The target is a bacterial glycine–tRNA ligase.

Target sequence: MTVAVLPLVKKDGIAEVAKELELSLREEFTTFFDLSGAIGRRYRRMDEIGTPYCITVDYQSLDDRTVTLRYRDSMEQVRIGMDEIVSAIKEANKNYKRVEK

Starting nanobody, numbered sequentially along the chain: DVQLVESGGGLVQAGGSLRLSCAASGFTYDDYTEYWGRQAPGKGREWVSGIIARTGFTAYASSVKGRFTISRDNAKNTLYLQMNNLKPEDTALYYCVKQRALTEDSDEDEPPPAYWGQGTQVTVSS

This is the structural model for those sequences.
């Protein structure tokens, strides 16, 4: 499954943290890394190409090592610890209904 | 006037249980992400558990999975953390956070506002 990793901004160490996170996630998932434009436009772009999960790294990530995990299908978000991203996505994938037709 | 007030902390022996509450008031929207974090003395902040208020979806740090349960009473606008089988390493200041969700209209330079409680101390003796 594909996971987008989106630093909120290019500055203050955020893009660097996001890149390190994206590289670690590539061991488990196909990833996109996207810095282009406002965060909301990036969400729309990922939704349009069918990316099921977006991870957003922001200033709060620097404070408490958390990220926002956004689900494309529901457009819902949850804030989770960086160390729990892989397990959270794997759990979501197990619950994802697939219809063969 | 927004406010988050934690309660339910205290001293408990290892193996014991506590239930934390985070009462929220003054919030005008329902599209917040909510979570519990903790901070042990001399250590950084650690995410513990999160919930999506609208759907009730829950997530847990691996260190507490199976022992802690997050829940919410929407009528009281109160977030809970049931902590069972407590261990000395669970000793920390526990705090709740509510944060507005990012949307397709979100500005890149303005992070969504987040609100923090003052925290409630949990101390687990061996």
């Amino acid at each position: 499954m594909t996971v987008a990793v989106l630093p909120l901004v290019k500055k203050d160490g955020i893009a660097e943290v996001a890149k390190e996170l994206e590289l670690s996630l590539r061991e488990e998932f196909t990833t996109f890394f996207d810095l282009s434009g406002a965060i909301g436009r990036r969400y729309r772009r990922m939704d349009e190409i069918g990316t099921p999960y977006c991870i957003t790294v922001d200033y709060q990530s620097l404070d408490d090592r958390t990220v926002t995990l956004r689900y494309r299908d529901s457009m819902e978000q949850v804030r989770i610890g960086m160390d729990e991203i892989v397990s959270a996505i794997k759990e979501a994938n197990k619950n994802y209904k697939r219809v063969e037709k | 006037d927004v406010q988050l007030v934690e309660s339910g902390g205290g001293l408990v022996q290892a193996g014991g249980s506590l239930r934390l509450s985070c009462a929220a008031s003054g919030f005008t929207y329902d599209d917040y992400t909510e979570y519990w974090g903790r901070q042990a003395p001399g250590k950084g902040r650690e995410w513990v558990s999160g919930i999506i208020a609208r759907t009730g979806f829950t997530a847990y740090a691996s260190s507490v999975k199976g022992r802690f349960t997050i829940s919410r009473d929407n009528a009281k606008n109160t977030l809970y953390l049931q902590m069972n089988n407590l261990k000395p390493e669970d000793t920390a200041l526990y705090y709740c956070v509510k944060q507005r969700a990012l949307t397709e209209d979100s500005d890149e330079d303005e992070p969504p506002p987040a609100y923090w409680g003052q925290g409630t101390q949990v101390t687990v003796s061996s």

All structures and changes in binding described here come from computation, not from experiment.

## Design 1: L102Y

Upon L102Y, the complex is predicted to form as readily as with the parent, the best design so far (here the starting nanobody). Leu102, in the binder's CDR3, lies against target Ile39, Tyr43 and Thr56, and its backbone hydrogen-bonds to Gln77. Tyrosine gives up Ile39 but reaches Leu8 and Thr68 and hydrogen-bonds to Asp58. Elsewhere, binder Tyr35 loses its hydrogen bond to target Asp64. Gains and losses may cancel, and leucine stays.

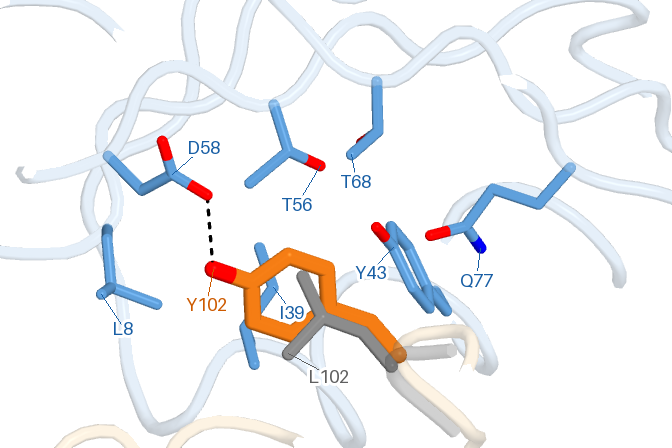
L102Y among target Leu8, Ile39, Tyr43, Thr56, Asp58, Thr68 and Gln77, with the old side chain gray, the new one orange and target residues blue. Each close-up shows one of several predicted models, with close polar atoms joined by dashes; the description keeps to bonds found in a majority of the models.

## Design 2: S106N

Where S106N is made, predicted affinity slips. Ser106 in CDR3 only grazes target Ala38, Ile39 and Gly40, while Asn106 forms a backbone-to-backbone hydrogen bond with Gly40. The contacts do not explain the decline, which shows that a new hydrogen bond need not mean a better design. The parent is kept.

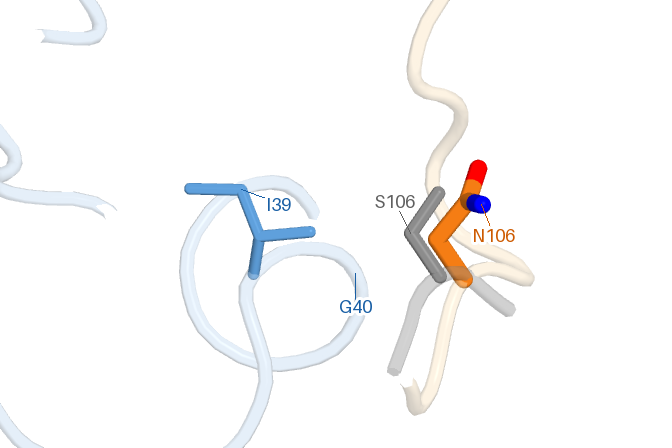
S106N beside target Ile39 and Gly40.

## Design 3: A114T

The A114T mutation seems to do nothing to predicted binding. Ala114 in CDR3 brushes target Gln60, and threonine makes no lasting contact. Binder Trp116 lets go of Gln60, while binder Glu108 picks up target Leu8 and Val9. The position looks peripheral, and alanine stays.

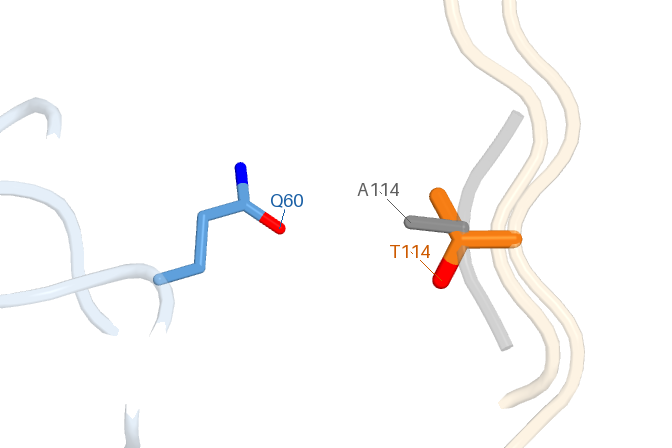
A114T near target Gln60.

## Design 4: F57K

Consider F57K: relative to the parent, computed affinity is lowered. Phe57 in CDR2 rests on target Val78. Lysine rests on target Tyr71 instead and finds no partner for its charge. A flexible, charged side chain probably suits this surface less well than a hydrophobic one, and the mutation is dropped.

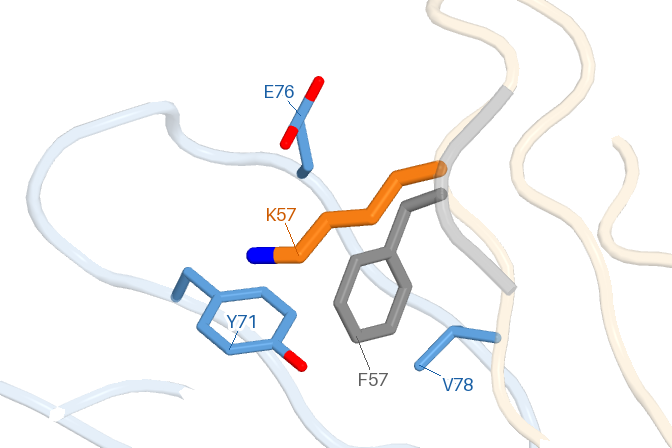
F57K with target Tyr71, Glu76 and Val78.

## Design 5: T103I

For T103I, the prediction is much weaker binding. Thr103 in CDR3 lightly touches target Gly40 and Tyr43, and isoleucine only skims Gly40. Elsewhere, binder Thr33 trades packing on target Gln77 for a hydrogen bond to the Arg79 backbone, and new salt bridges appear. These shifts do not account for so large a loss. Threonine may help shape the loop, and it is retained.

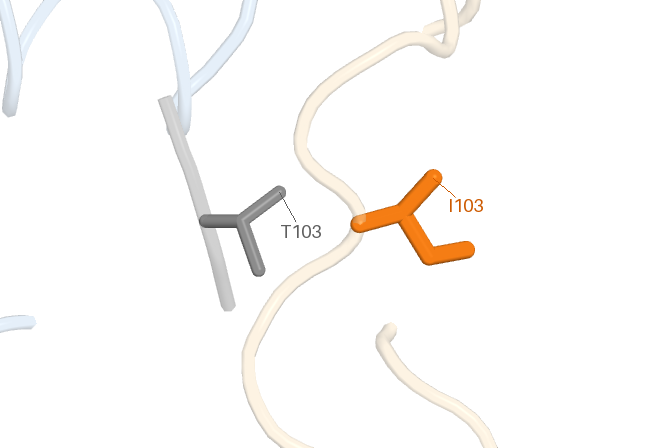
T103I, with the old binder overlaid on the new pose and no target residue near enough to draw.

## Design 6: L102F

Upon L102F, the modelled complex forms about as readily as before. Phenylalanine keeps leucine's contacts with target Ile39, Tyr43, Thr56 and Gln77 and adds Leu8 and Thr68. As with tyrosine, the bond from binder Tyr35 to target Asp64 disappears. This largely hydrophobic site seems to accept a ring without rewarding it, so the parent is unchanged.

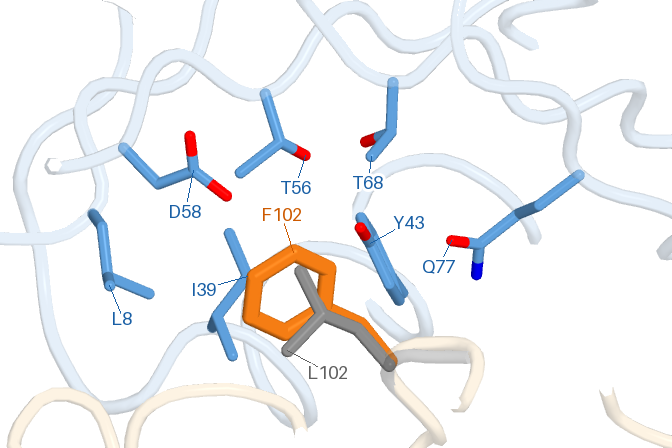
L102F among target Leu8, Ile39, Tyr43, Thr56, Asp58, Thr68 and Gln77.

## Design 7: T103S and E104W

Where T103S and E104W are made together, expected affinity falls. In CDR3, Ser103 remains as marginal a contact as threonine. Glu104 merely skirts the target, whereas tryptophan packs against Tyr43, Arg44 and Met75 and hydrogen-bonds to Asp47 and, through its backbone, Arg44. Binder Phe57 meanwhile leaves target Val78. The added contacts do not explain the loss, and neither mutation can be blamed alone. Both are discarded.

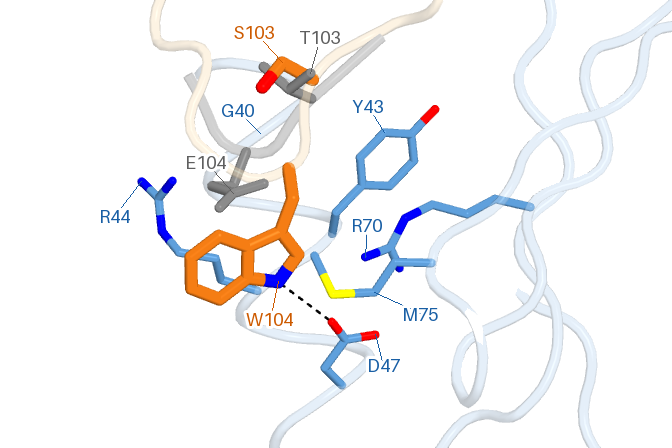
T103S and E104W with target Gly40, Tyr43, Arg44, Asp47, Arg70 and Met75.

## Design 8: I52S

The I52S mutation seems to help predicted binding. Ile52 in CDR2 lies along the target strand at Glu76, Gln77 and Val78. Serine contacts only Glu76, but hydrogen-bonds to it, and the backbones of binder Arg54 and Thr55 now bond to Glu76 as well. A small hydroxyl side chain likely lets the loop close around the carboxylate, which needs hydrogen-bond donors when shielded from water. This design becomes the parent.

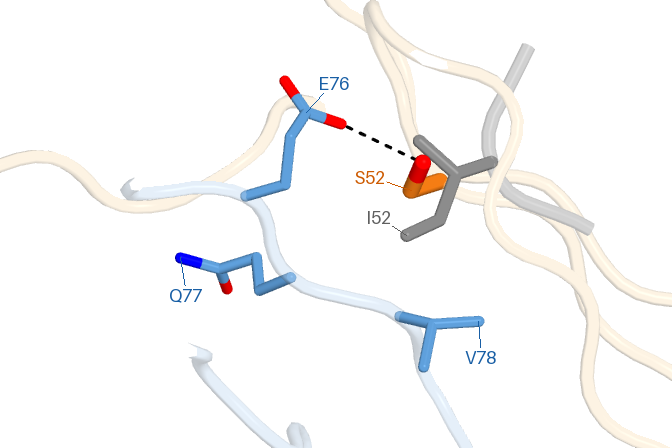
I52S against target Glu76, Gln77 and Val78.

## Design 9: G50T

Consider G50T: predicted affinity is neither raised nor lowered. Gly50 in CDR2 hardly meets the target. Threonine packs against target Val78, Arg79 and Ile80 and hydrogen-bonds to the Arg79 backbone. However, the backbone bonds from binder Arg54 and Thr55 to target Glu76 are lost, so filling this space may come at the expense of the neighboring network. Glycine stays.

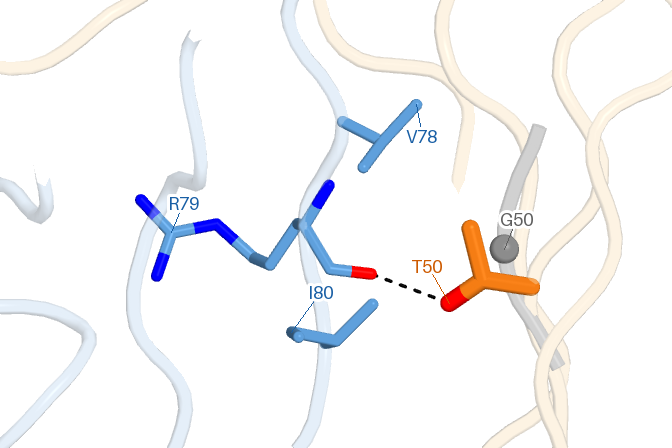
G50T against target Val78, Arg79 and Ile80.

## Design 10: F57I

For F57I, computed affinity goes up. In the current parent, Phe57 sits on target Tyr71. Isoleucine keeps that contact and also packs against target Glu76. Unlike lysine, it is hydrophobic, and its compact, branched shape may fit beside the Glu76 network better than a flat ring. F57I joins I52S in the new parent.

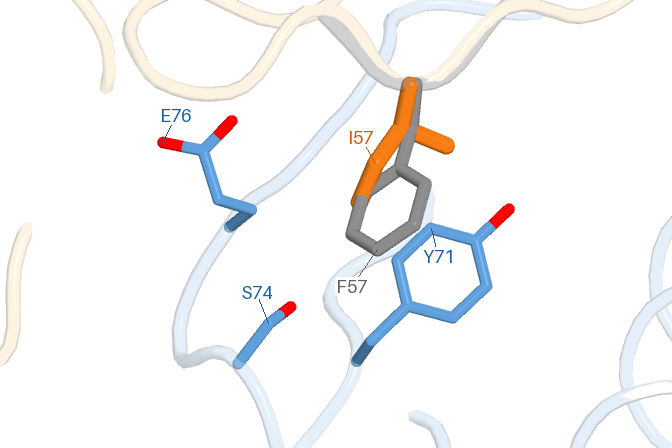
F57I with target Tyr71, Ser74 and Glu76.

## Design 11: S52L

Upon S52L, the complex is predicted to form far less readily. Leucine spreads over target Tyr71, Glu76, Gln77 and Val78, but cannot replace serine's hydrogen bond to Glu76. Binder Thr55 also stops packing on that glutamate, and binder Tyr35 and Arg45 lose contacts with target Asp64. Broader packing appears to be a poor exchange for the polar fit, and serine is kept.

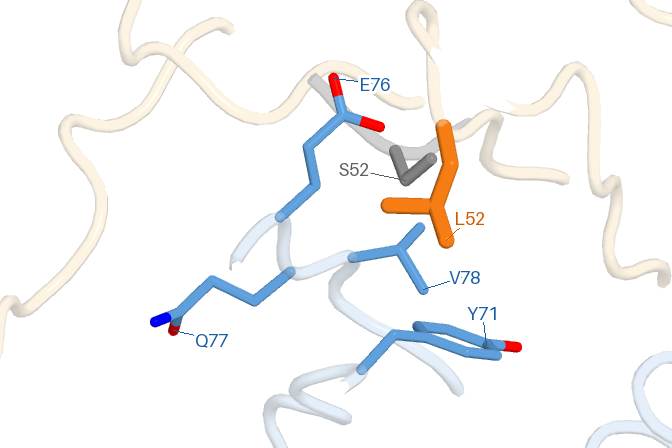
S52L with target Tyr71, Glu76, Gln77 and Val78, the old binder overlaid on the new pose.

## Design 12: T33L

Where T33L is made, modelled affinity is preserved. Thr33 in CDR1 only just reaches target Gln77 in this parent, while leucine packs on both Gln77 and Thr68. In return, binder Ala101 loses its contact with Gln77 and binder Ser52 its packing on target Glu76. Contact seems to be redistributed with no net benefit, so threonine remains.

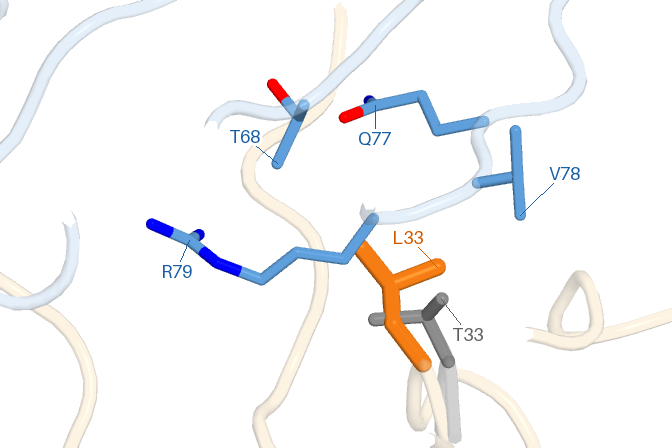
T33L with target Thr68, Gln77, Val78 and Arg79.

## Design 13: D107E

The D107E mutation seems to leave predicted binding unchanged. Asp107 in CDR3 grazes target Ala38, and the longer glutamate forms a salt bridge with target Arg41. Ion pairs often add little at a protein surface, where water competes for both charges, and that may be the case here. The mutation is not carried forward.

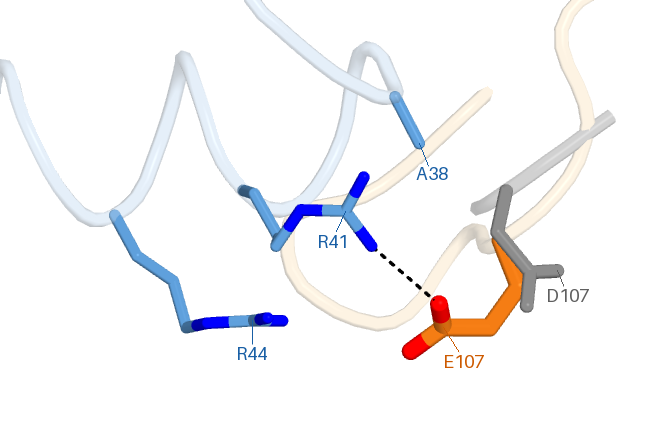
D107E near target Ala38, Arg41 and Arg44.

## Design 14: S52D

Consider S52D: against the parent, expected affinity is sharply lowered. Serine's hydrogen bond and packing with target Glu76 vanish, and aspartate only brushes Gln77. Binder Arg54 also loses its salt bridge, backbone bond and packing with Glu76. Repulsion between the carboxylates is the likely cause. Being small and polar is apparently not enough, since position 52 seems to need a hydrogen-bond donor. Serine stays.

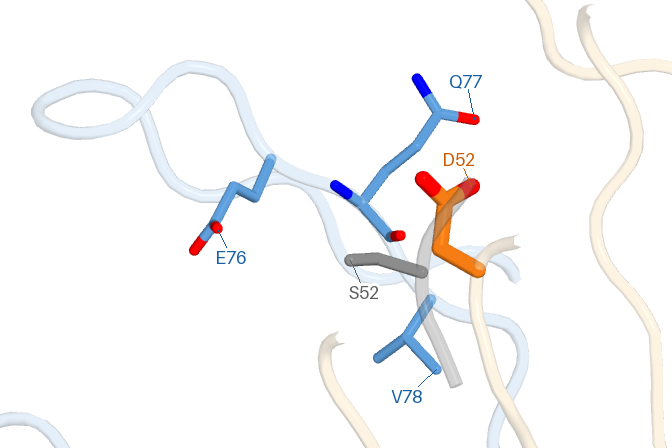
S52D with target Glu76, Gln77 and Val78.

## Design 15: I57V and Q99F

For I57V with Q99F, predicted affinity holds level. The shorter Val57 keeps target Tyr71 but no longer reaches Glu76. In CDR3, Gln99 hydrogen-bonds to target Arg79, and phenylalanine replaces that bond with packing on Asp58, Gln60 and Arg79. The mutations could each be neutral or could offset one another. Neither is adopted.

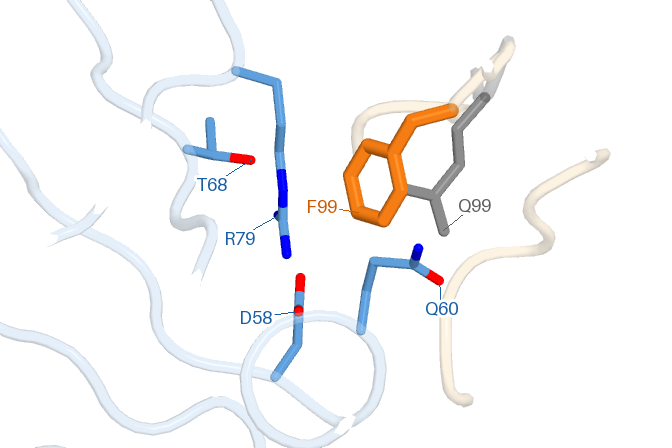
Q99F with target Asp58, Gln60, Thr68 and Arg79.

## Design 16: T33D and L102G

Upon T33D and L102G, the complex is predicted to form much less readily. In the parent, Thr33 sits lightly by target Gln77, while Leu102 packs on target Ile39 and bonds to Gln77 through its backbone. The mutant cannot be placed reliably on the target, so its contacts are unknown. Glycine removes a hydrophobic side chain and may loosen CDR3, while aspartate brings a charge to the interface. Either could be responsible, and both are dropped.

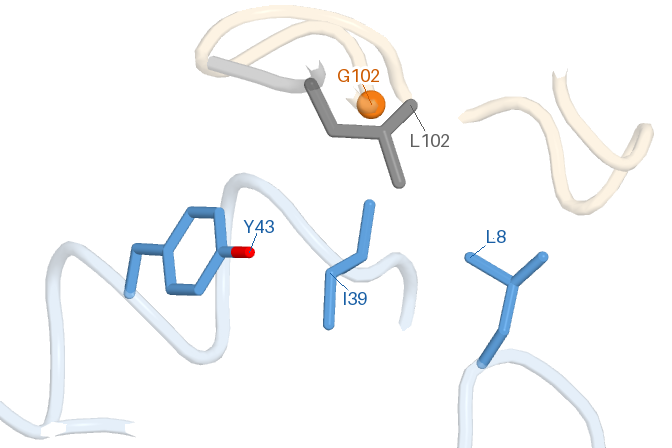
L102G with target Leu8, Ile39 and Tyr43.

## Design 17: R54S and T55S

Where R54S and T55S are made together, computed affinity holds steady. In CDR2, Arg54 forms a salt bridge with target Glu76 and bonds to the Ser74 backbone, while Thr55 packs on and hydrogen-bonds to Glu76. After mutation, Ser54 hydrogen-bonds to Glu76, Ser55 has no stable contact, and binder Ile57 gains target Val78. The salt bridge thus appears dispensable, perhaps because neutral donors can serve Glu76 too. The parent is retained.

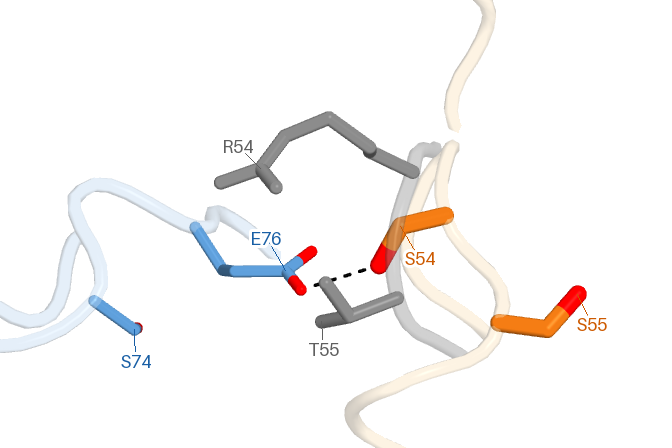
R54S and T55S with target Ser74 and Glu76.

## Design 18: A101V and D109N

The A101V and D109N mutations together seem to improve predicted binding. In CDR3, Val101 packs on target Gln77, as alanine does. Asp109 barely reaches target Val9, but asparagine hydrogen-bonds to the backbones of Leu8, Gly37 and Ile39 and packs against Leu8 and Ala38. An amide can donate to backbone carbonyls, which a carboxylate cannot. That makes D109N a plausible source of the gain, although neither mutation is tested alone. Both enter the new parent.

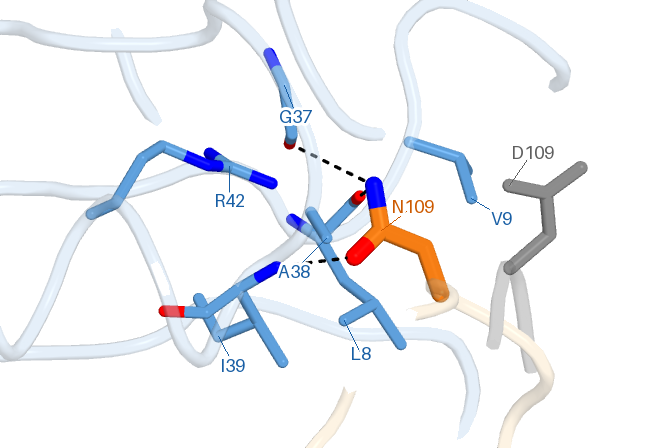
D109N with target Leu8, Val9, Gly37, Ala38, Ile39 and Arg42.

## Design 19: S52I

Consider S52I, which restores the starting residue: predicted affinity is greatly lowered. Isoleucine packs on target Tyr71, Glu76 and Val78, but serine's hydrogen bond to Glu76 is gone, as are those from binder Thr55. As with leucine, hydrophobic bulk probably disrupts the polar network around the glutamate. Serine is kept.

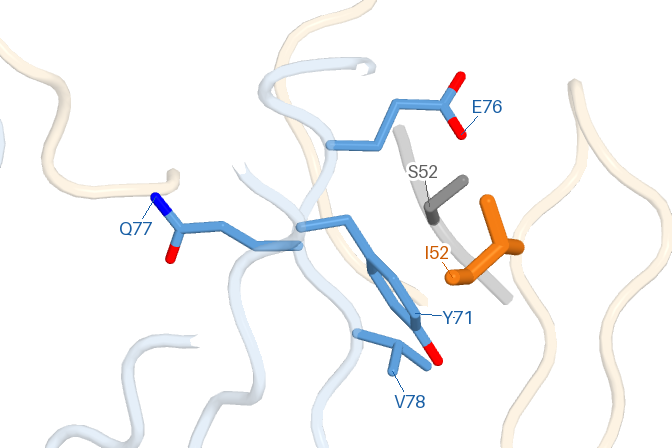
S52I with target Tyr71, Glu76, Gln77 and Val78.

## The resulting nanobody

The best design overall is Design 18, which carries I52S, F57I, A101V and D109N and is predicted to bind far better than the starting nanobody.

Final sequence: DVQLVESGGGLVQAGGSLRLSCAASGFTYDDYTEYWGRQAPGKGREWVSGISARTGITAYASSVKGRFTISRDNAKNTLYLQMNNLKPEDTALYYCVKQRVLTEDSDENEPPPAYWGQGTQVTVSS

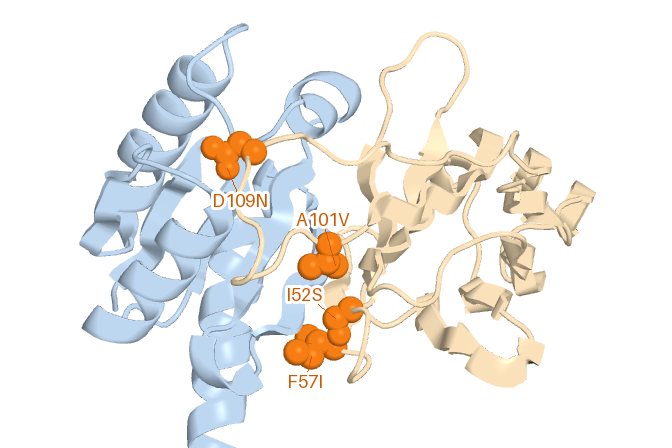
The whole final complex, with the target pale blue, the binder pale orange and side chains that differ from the start as orange spheres.

## What the predictions favor

The clearest preference is for hydrogen-bond donors around target Glu76. At binder position 52, the predictions favor serine over isoleucine, leucine and aspartate. Positions 54 and 55 support this network but tolerate a pair of serines. Position 57, against target Tyr71, does best with a branched hydrophobic residue, isoleucine.

In CDR3, position 102 accepts leucine, phenylalanine or tyrosine in the site lined by target Leu8, Ile39 and Tyr43. An amide at 109, facing the backbone of target Leu8, Gly37 and Ile39, is favored in combination with valine at 101. Binder Tyr35, Arg45, Trp47 and Trp116 form the interface around target Gln60, Asp64 and the strand at Arg79, though their preferences are untested.

The predictions argue against hydrophobic bulk or negative charge at 52, lysine at 57, isoleucine at 103 and asparagine at 106, and against the pairs T103S with E104W and T33D with L102G. Extra packing at 33, 50 or 102 and a salt bridge from 107 bring no computed gain. What this target appears to reward is a close match to its polar groups, backed by compact hydrophobic packing.